A tyrosine on one of the target's helices stands out at this site, with leucines, an arginine and a loop histidine around it. The target is the bacterial UPF0102 protein SAMN05216537_101146, and the binder is a helical minibinder of 85 residues. All structures and outcomes here are computed rather than measured, so experiments might tell a different story.

Target sequence: MNKRQLGQENEYLALKYLTDKGYKIIKRNYRCKLGEIDLIAKKNNRIIFIEVKYRSNSRYGNSIEAVNKRKQQVIRQVARYYLLTNYHSLEIPISFDVIGIDKDKITHIENGF

Starting binder: DEESEAEERARVIRYFLQVFELYREVMGAEEFEKNKRIFERLFERLRRKSPPSAREFYYRFSDDVLDLFAYGDDPALRKLLRLVQ

Predicted starting complex, target first:
């Protein structure tokens, strides 16, 4: 299985988890000049920006590591660009979530950053 | 009418301020200062004695302001400069 096929299978797992939890998927792999966001979803009139992290092998045997500060900044900037272009305002309830995938185990950290 | 002209104007001003704030953060203070005059001229149009409607102003300028992020080059800047003259 090549790297591209593994990424697609892991994305499918995240999408299924979110759909089963009542999220509506708005965008997958959203990109602009400022960067990219793995998933954008909606639930309870809140826009959820989601970073998906994959672990092929746990070196510490623990949970999903936090998104580093540089990546957090990029995601926040891309999210603001998305909100301004699609909703014309930053005054919308939002969340930044992390979904971690370890084999077939999913960890969802709401408001992870 | 759902929203007064004054309320709509305030919302459009907040929108452009939010866009300019993002621009300053992404492009840096030096680049923002080079282009600050463009932003100031946009706001002066809304303060004129006979201003355009807030909806017309938003429709005319929002895409061009956002294009500063996408292109960050002369064509988008030149176009915006001509529109605010």
């Amino acid at each position: 299985m090549n790297k591209r096929q593994l990424g697609q299978e892991n994305e499918y797992l995240a999408l299924k988890y979110l759909t089963d939890k009542g999220y509506k998927i708005i965008k997958r792999n959203y990109r602009c000049k400022l960067g990219e966001i793995d998933l954008i979803a909606k639930k309870n009139n809140r826009i959820i920006f989601i970073e998906v992290k994959y672990r092929s092998n746990s070196r510490y045997g623990n949970s999903i590591e936090a998104v580093n500060k540089r990546k957090q900044q990029v995601i926040r900037q891309v999210a603001r660009y998305y909100l301004l272009t699609n909703y014309h305002s930053l005054e919308i309830p939002i969340s930044f979530d992390v979904i971690g995938i370890d084999k077939d185990k999913i960890t969802h950290i709401e408001n992870g950053f | 009418d759902e929203e007064s002209e004054a309320e709509e104007r305030a919302r459009v001003i907040r929108y452009f301020l939010q866009v300019f704030e993002l621009y300053r953060e992404v492009m840096g203070a030096e680049e923002f200062e080079k282009n600050k005059r463009i932003f100031e001229r946009l706001f002066e149009r809304l303060r004129r004695k006979s201003p355009p409607s807030a909806r017309e102003f938003y429709y005319r300028f929002s895409d061009d302001v956002l294009d500063l992020f996408a292109y960050g080059d002369d064509p988008a800047l030149r176009k915006l400069l001509r529109l605010v003259q």

Each step makes one or more substitutions in the template, meaning the best design so far, and is judged against it. Substitutions are always in the binder.

Q: Binder Y15, on helix 1, rests against target L84 and H88. What does Y15N do?

A: Predicted affinity falls sharply, and the binder can no longer be placed reliably. Asparagine is probably too small and polar to cover the surface that the ring covers.

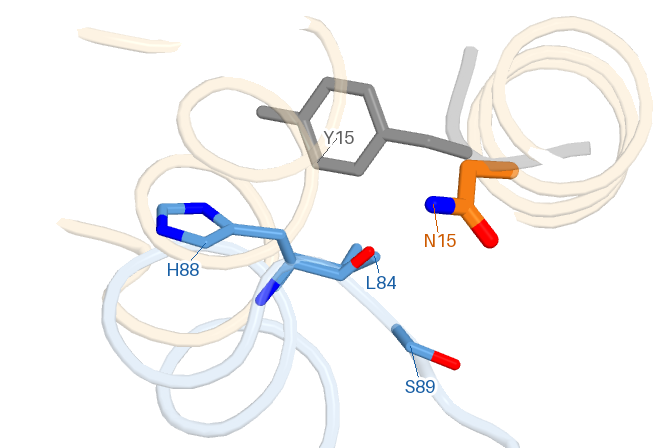
Y15N overlaid on the template's pose near target L84, H88 and S89, with the old side chain gray, the new one orange and target residues blue. In every panel, a dashed line is a polar contact in that particular model; the discussion ignores those that don't recur across predictions.

Q: Binder E21, on helix 1, has no lasting contact with the target. How does E21K fare?

A: It is strongly disfavored by the calculation, with no clear binding position. No lost contact explains this, but target R80 is nearby and may repel a positive side chain.

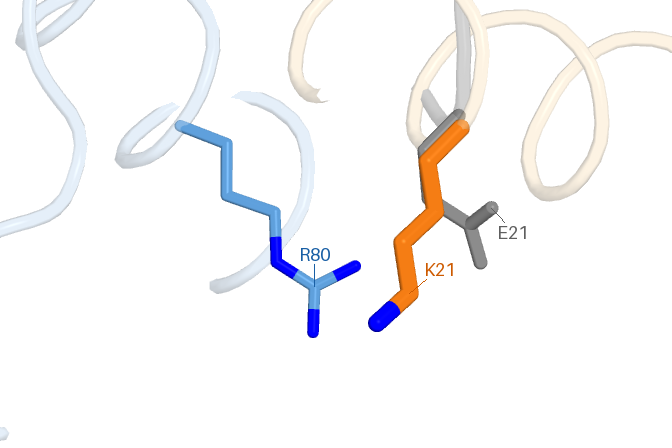
E21K beside target R80.

Q: Binder Y15 lies on target L84 and H88, while binder E25 hydrogen-bonds to target Q77 and forms a salt bridge with R80. On helix 3, binder A70 grazes target K33. What comes of Y15T/E25N/A70L?

A: The variant badly underperforms in silico, and its placement is uncertain. Losing both the ring and the negative charge is a plausible cause, though the three effects cannot be separated.

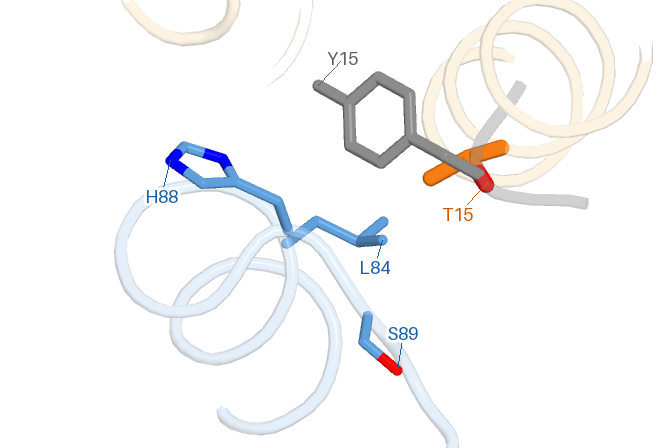
Y15T with target L84, H88 and S89.

Q: Binder L22, on helix 1, nestles among target Q77, R80 and Y81, and binder L66, on helix 3, meets target T85. What if both change along with Y15, in Y15Q/L22F/L66V?

A: Predicted affinity drops steeply, leaving no dependable complex to inspect. Phenylalanine may crowd the space that leucine fills, but the loss of Y15 could be enough by itself.

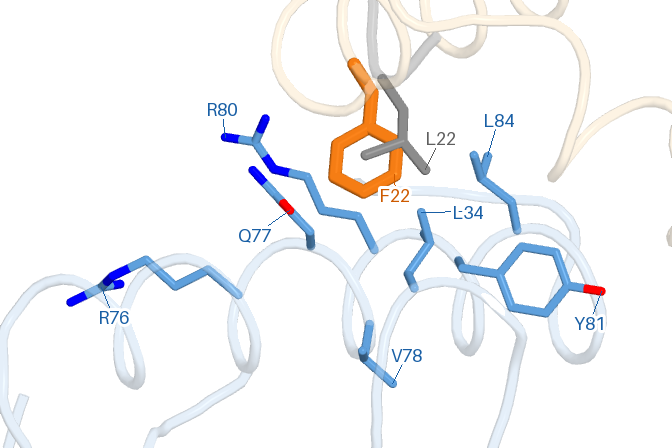
L22F among target L34, R76, Q77, V78, R80, Y81 and L84.

Q: L66A shortens the binder leucine that leans on target T85. What is its effect alone?

A: The calculation heavily disfavors it and finds no settled arrangement. With its present neighbors, helix 3 seems to need the nonpolar bulk that leucine supplies.

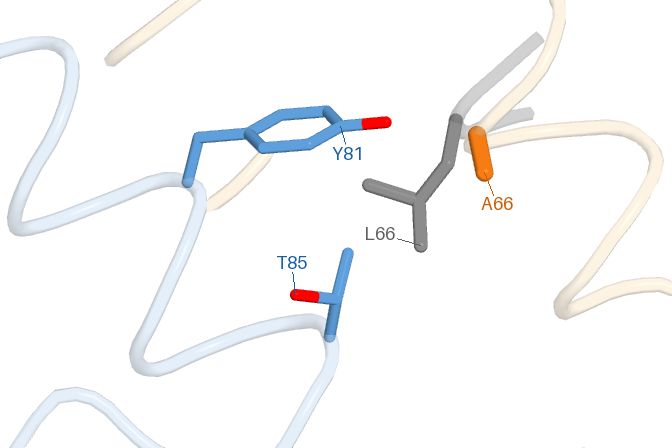
L66A overlaid on the template's pose near target Y81 and T85.

Q: Binder V19, on helix 1, joins Y15 against target L84, and binder E25 pairs with target Q77 and R80. How does Y15R/V19M/E25Q compare?

A: It underperforms by a wide margin in silico, and its contacts cannot be assigned. Glutamine cannot form a salt bridge and arginine puts a charge beside a leucine, but neither can be singled out as the cause.

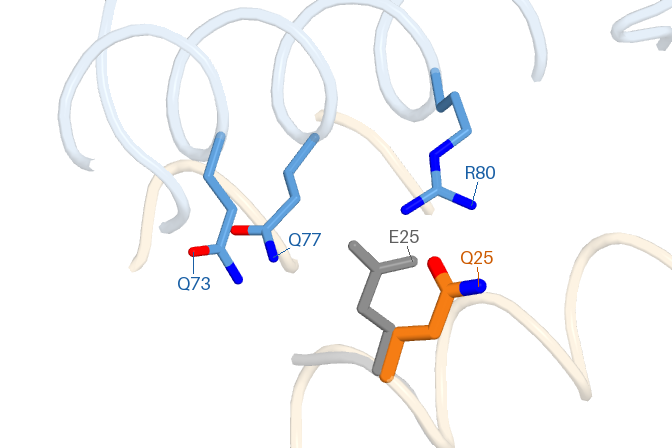
E25Q overlaid on the template's pose near target Q73, Q77 and R80.

Q: Binder Q18, on helix 1, touches target L90 and hydrogen-bonds to its backbone, while binder V19 contacts target L84. What follows from Q18F/V19M?

A: Predicted affinity falls a long way, and no convincing fit emerges. Phenylalanine cannot make that hydrogen bond, and methionine may be too long for valine's place. Either could be responsible.

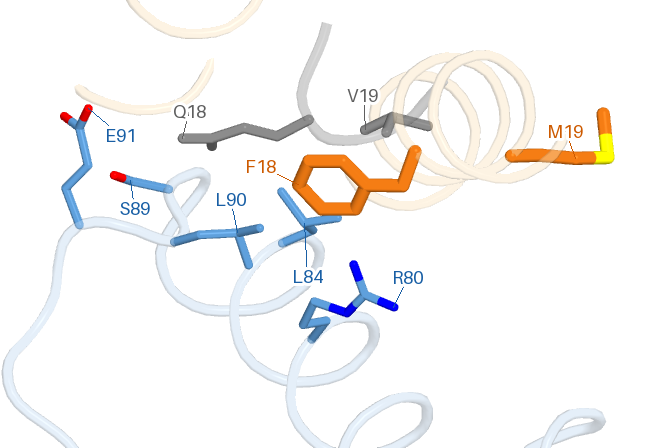
Q18F/V19M overlaid on the template's pose near target R80, L84, S89, L90 and E91.

Q: Y15R/E21R/L66V replaces the ring on target L84 and H88, a glutamate with no steady partner, and the leucine on target T85. What happens?

A: The combination is strongly disfavored by the calculation, and its docking is unresolved. All three positions have proved sensitive individually, so the damage may be shared.

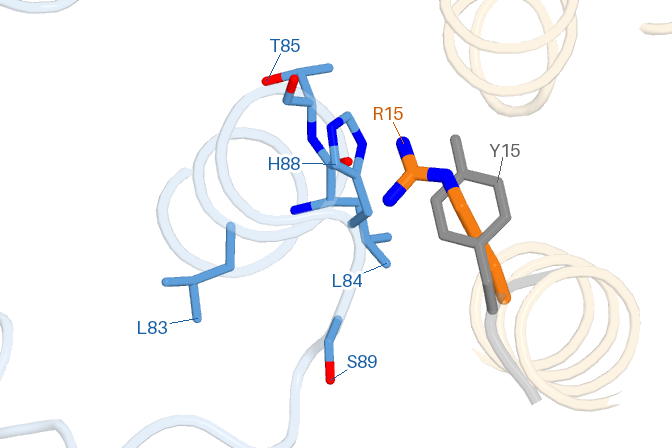
Y15R overlaid on the template's pose near target L83, L84, T85, H88 and S89.

Q: What about E21R alone, at that unpartnered binder glutamate?

A: Predicted affinity again plunges, with no trustworthy placement. Lysine and arginine behave alike here, which suggests that reversing the charge near target R80 is the problem, although an effect on the binder's own helix is also possible.

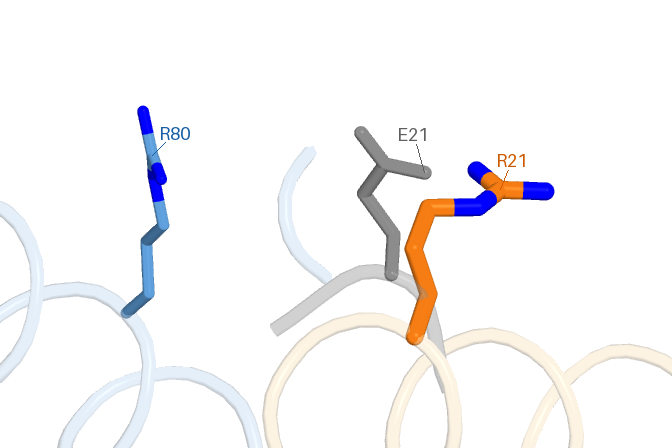
E21R beside target R80.

Q: Binder E25 engages target Q77 and R80. How does the calculation treat E25R?

A: It disfavors the variant severely and yields no reliable complex. The likely reason is that an attraction to target R80 becomes a repulsion. The starting design is still the template.

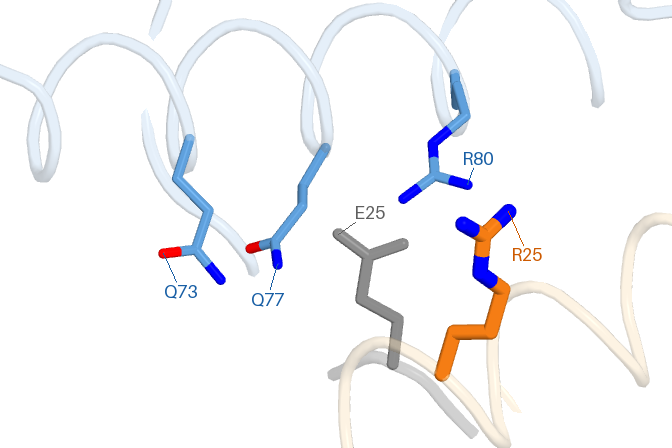
E25R overlaid on the template's pose near target Q73, Q77 and R80.

Q: On helix 3, binder Y58 lies against target H88 and hydrogen-bonds to it, while binder A70 only brushes target K33. What does Y58F/A70L do?

A: It outperforms the template in silico and replaces it. F58 stays against target H88 without the hydrogen bond, and L70 reaches target Y81. Binder F69 loses its contact with that tyrosine, and binder E25 gains a hydrogen bond to target Q73. The larger nonpolar side chain at 70 may suit the target's ring, but neither substitution is tested alone.

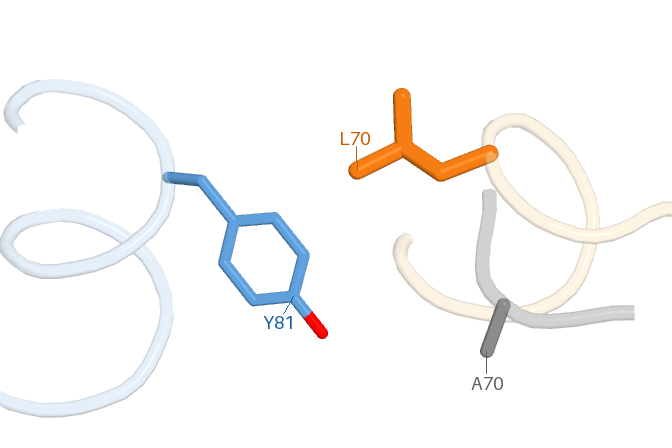
A70L beside target Y81, with the old binder overlaid on the new pose.

Q: Binder R47, on helix 2, and D64, on helix 3, make no persistent target contacts. What is the result of R47E/D64N?

A: Predicted affinity falls, so the template stays. Neither new residue engages the target, and the bond from binder E25 to target Q73 disappears. Any effect is presumably indirect, perhaps through charge interactions within the binder.

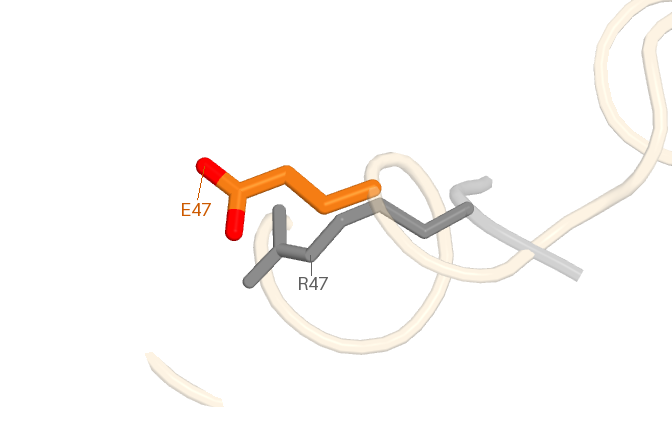
R47E, with no target residue close enough to draw.

Q: Binder L66 now contacts target Y81, L84 and T85, whereas binder F69 and M27, the latter on helix 1, have no steady target partner. How does M27V/L66G/F69I fare?

A: It is favored by the calculation and becomes the template. I69 settles against target Y81, G66 just skims target Y81 and T85, and V27 stays off the interface. Binder Y15 gains a hydrogen bond to the backbone of target L84, and binder L22 now touches that leucine too.

Compare this with L66A, which also removes bulk. Perhaps a small residue at 66 is acceptable once I69 and L70 provide the packing, though no single substitution can take the credit.

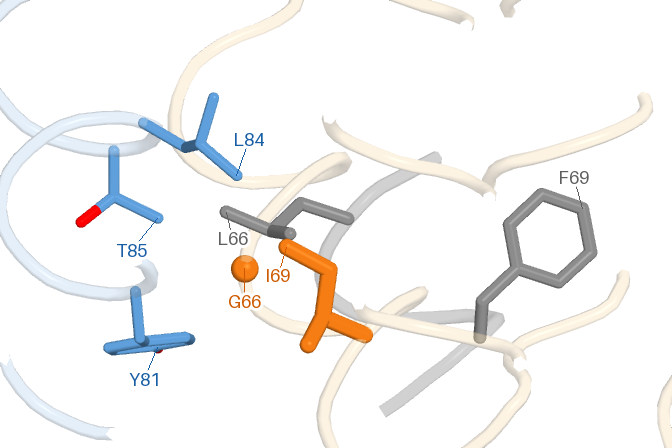
L66G/F69I with target Y81, L84 and T85.

Q: Neither binder L68, on helix 3, nor G72, in the following loop, holds a contact with the target. What comes of L68I/G72A?

A: Predicted affinity falls drastically, and the binding position becomes uncertain. The contacts offer no explanation. The loop may need glycine's flexibility, or isoleucine may fit poorly within the binder.

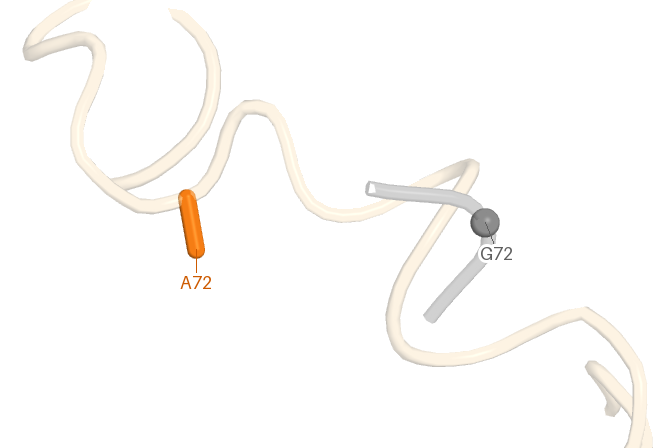
G72A overlaid on the template's pose, with no target residue close enough to draw.

Q: Binder V12, on helix 1, also lacks a steady target contact. What does V12I do?

A: Predicted affinity rises, and V12I joins the template. I12 makes no steady contact either, so the interface does not explain the gain. Its extra carbon might improve the binder's internal packing.

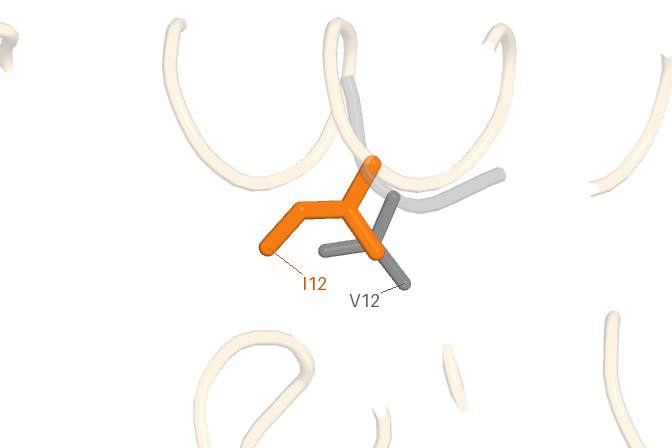
V12I, with no target residue close enough to draw.

Q: Binder Y15 still covers target L84 and H88, and binder Y71, on helix 3, lies along target K33. How does Y15W/Y71H compare?

A: It greatly underperforms in silico, with no well-defined complex. Tryptophan may be too large, or histidine may cover the lysine's carbon chain less well. Keeping rings at both positions is evidently not enough.

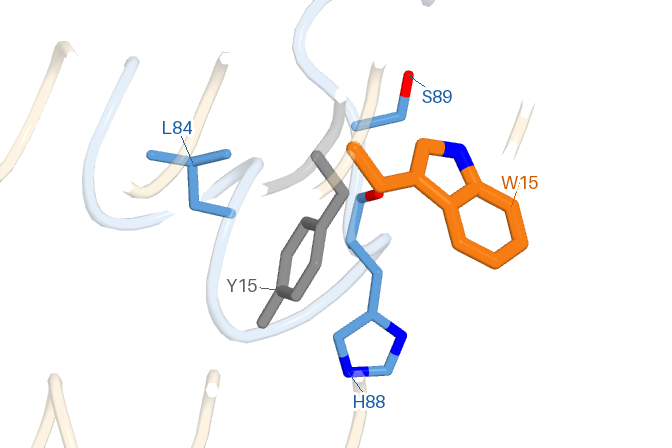
Y15W overlaid on the template's pose near target L84, H88 and S89.

Q: Y15S keeps a hydroxyl but removes the ring that meets target L84 and H88. What happens?

A: The calculation strongly disfavors it and cannot position the binder with confidence. As with asparagine, a small polar side chain appears unable to replace tyrosine's broad face.

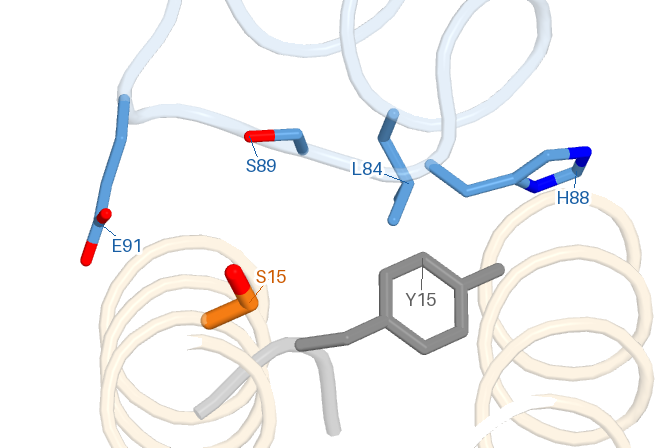
Y15S with target L84, H88, S89 and E91.

Q: Binder E7, on helix 1, and R41, on helix 2, have no stable target contacts. What if their charges are reversed alongside that serine substitution, in E7R/Y15S/R41E?

A: Predicted affinity falls far below the template's, again without a credible placement. Y15S alone could account for this, and the charge reversals do not rescue it.

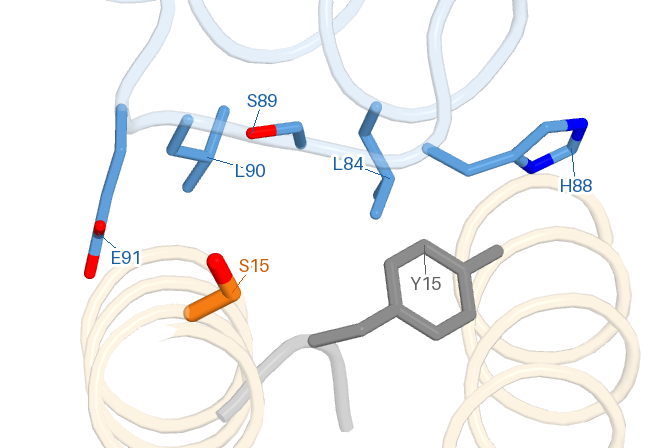
Y15S with target L84, H88, S89, L90 and E91.

The best design overall carries V12I/M27V/Y58F/L66G/F69I/A70L. It far outperforms the starting binder in silico, and its interface is predicted with confidence.

Final binder: DEESEAEERARIIRYFLQVFELYREVVGAEEFEKNKRIFERLFERLRRKSPPSAREFFYRFSDDVGDLILYGDDPALRKLLRLVQ

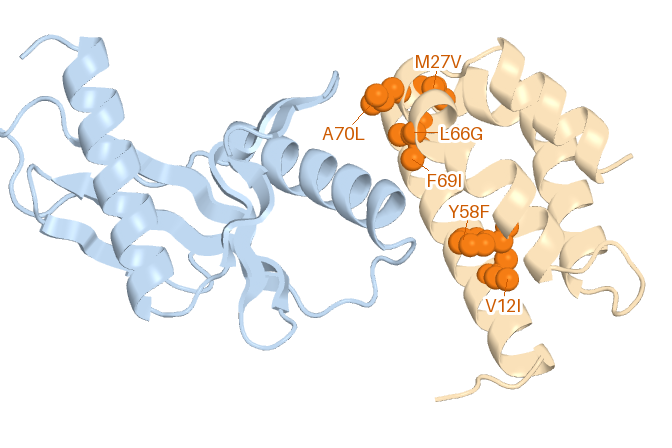
The final complex, with the target pale blue, the binder pale orange and side chains that differ from the start as orange spheres.

The predictions favor a binder that covers target Y81, L84 and H88 with nonpolar and aromatic side chains and sets polar partners around them. On helix 1, that means tyrosine at 15 against target L84 and H88, valine at 19 against L84, leucine at 22 among Q77, R80, Y81 and L84, and valine at 26 against L34. Binder E25 supplies a negative charge for target R80 and a hydrogen bond for Q77, binder Q18 bonds to the backbone of target L90, and binder R14 pairs with target E91.

On helix 3, the favored arrangement has F58 on target H88, I69 on target Y81, L70 across target C32, K33, L34 and Y81, and Y71 along target K33. Glycine at 66 is accepted in that company, and isoleucine is preferred to valine at 12, off the interface.

The predictions argue against replacing binder Y15, placing a positive charge at 21 or 25 near target R80, and trimming 66 without other packing on helix 3. Q18F/V19M, R47E/D64N and L68I/G72A are disfavored as pairs, so even binder residues with no steady target contact deserve care.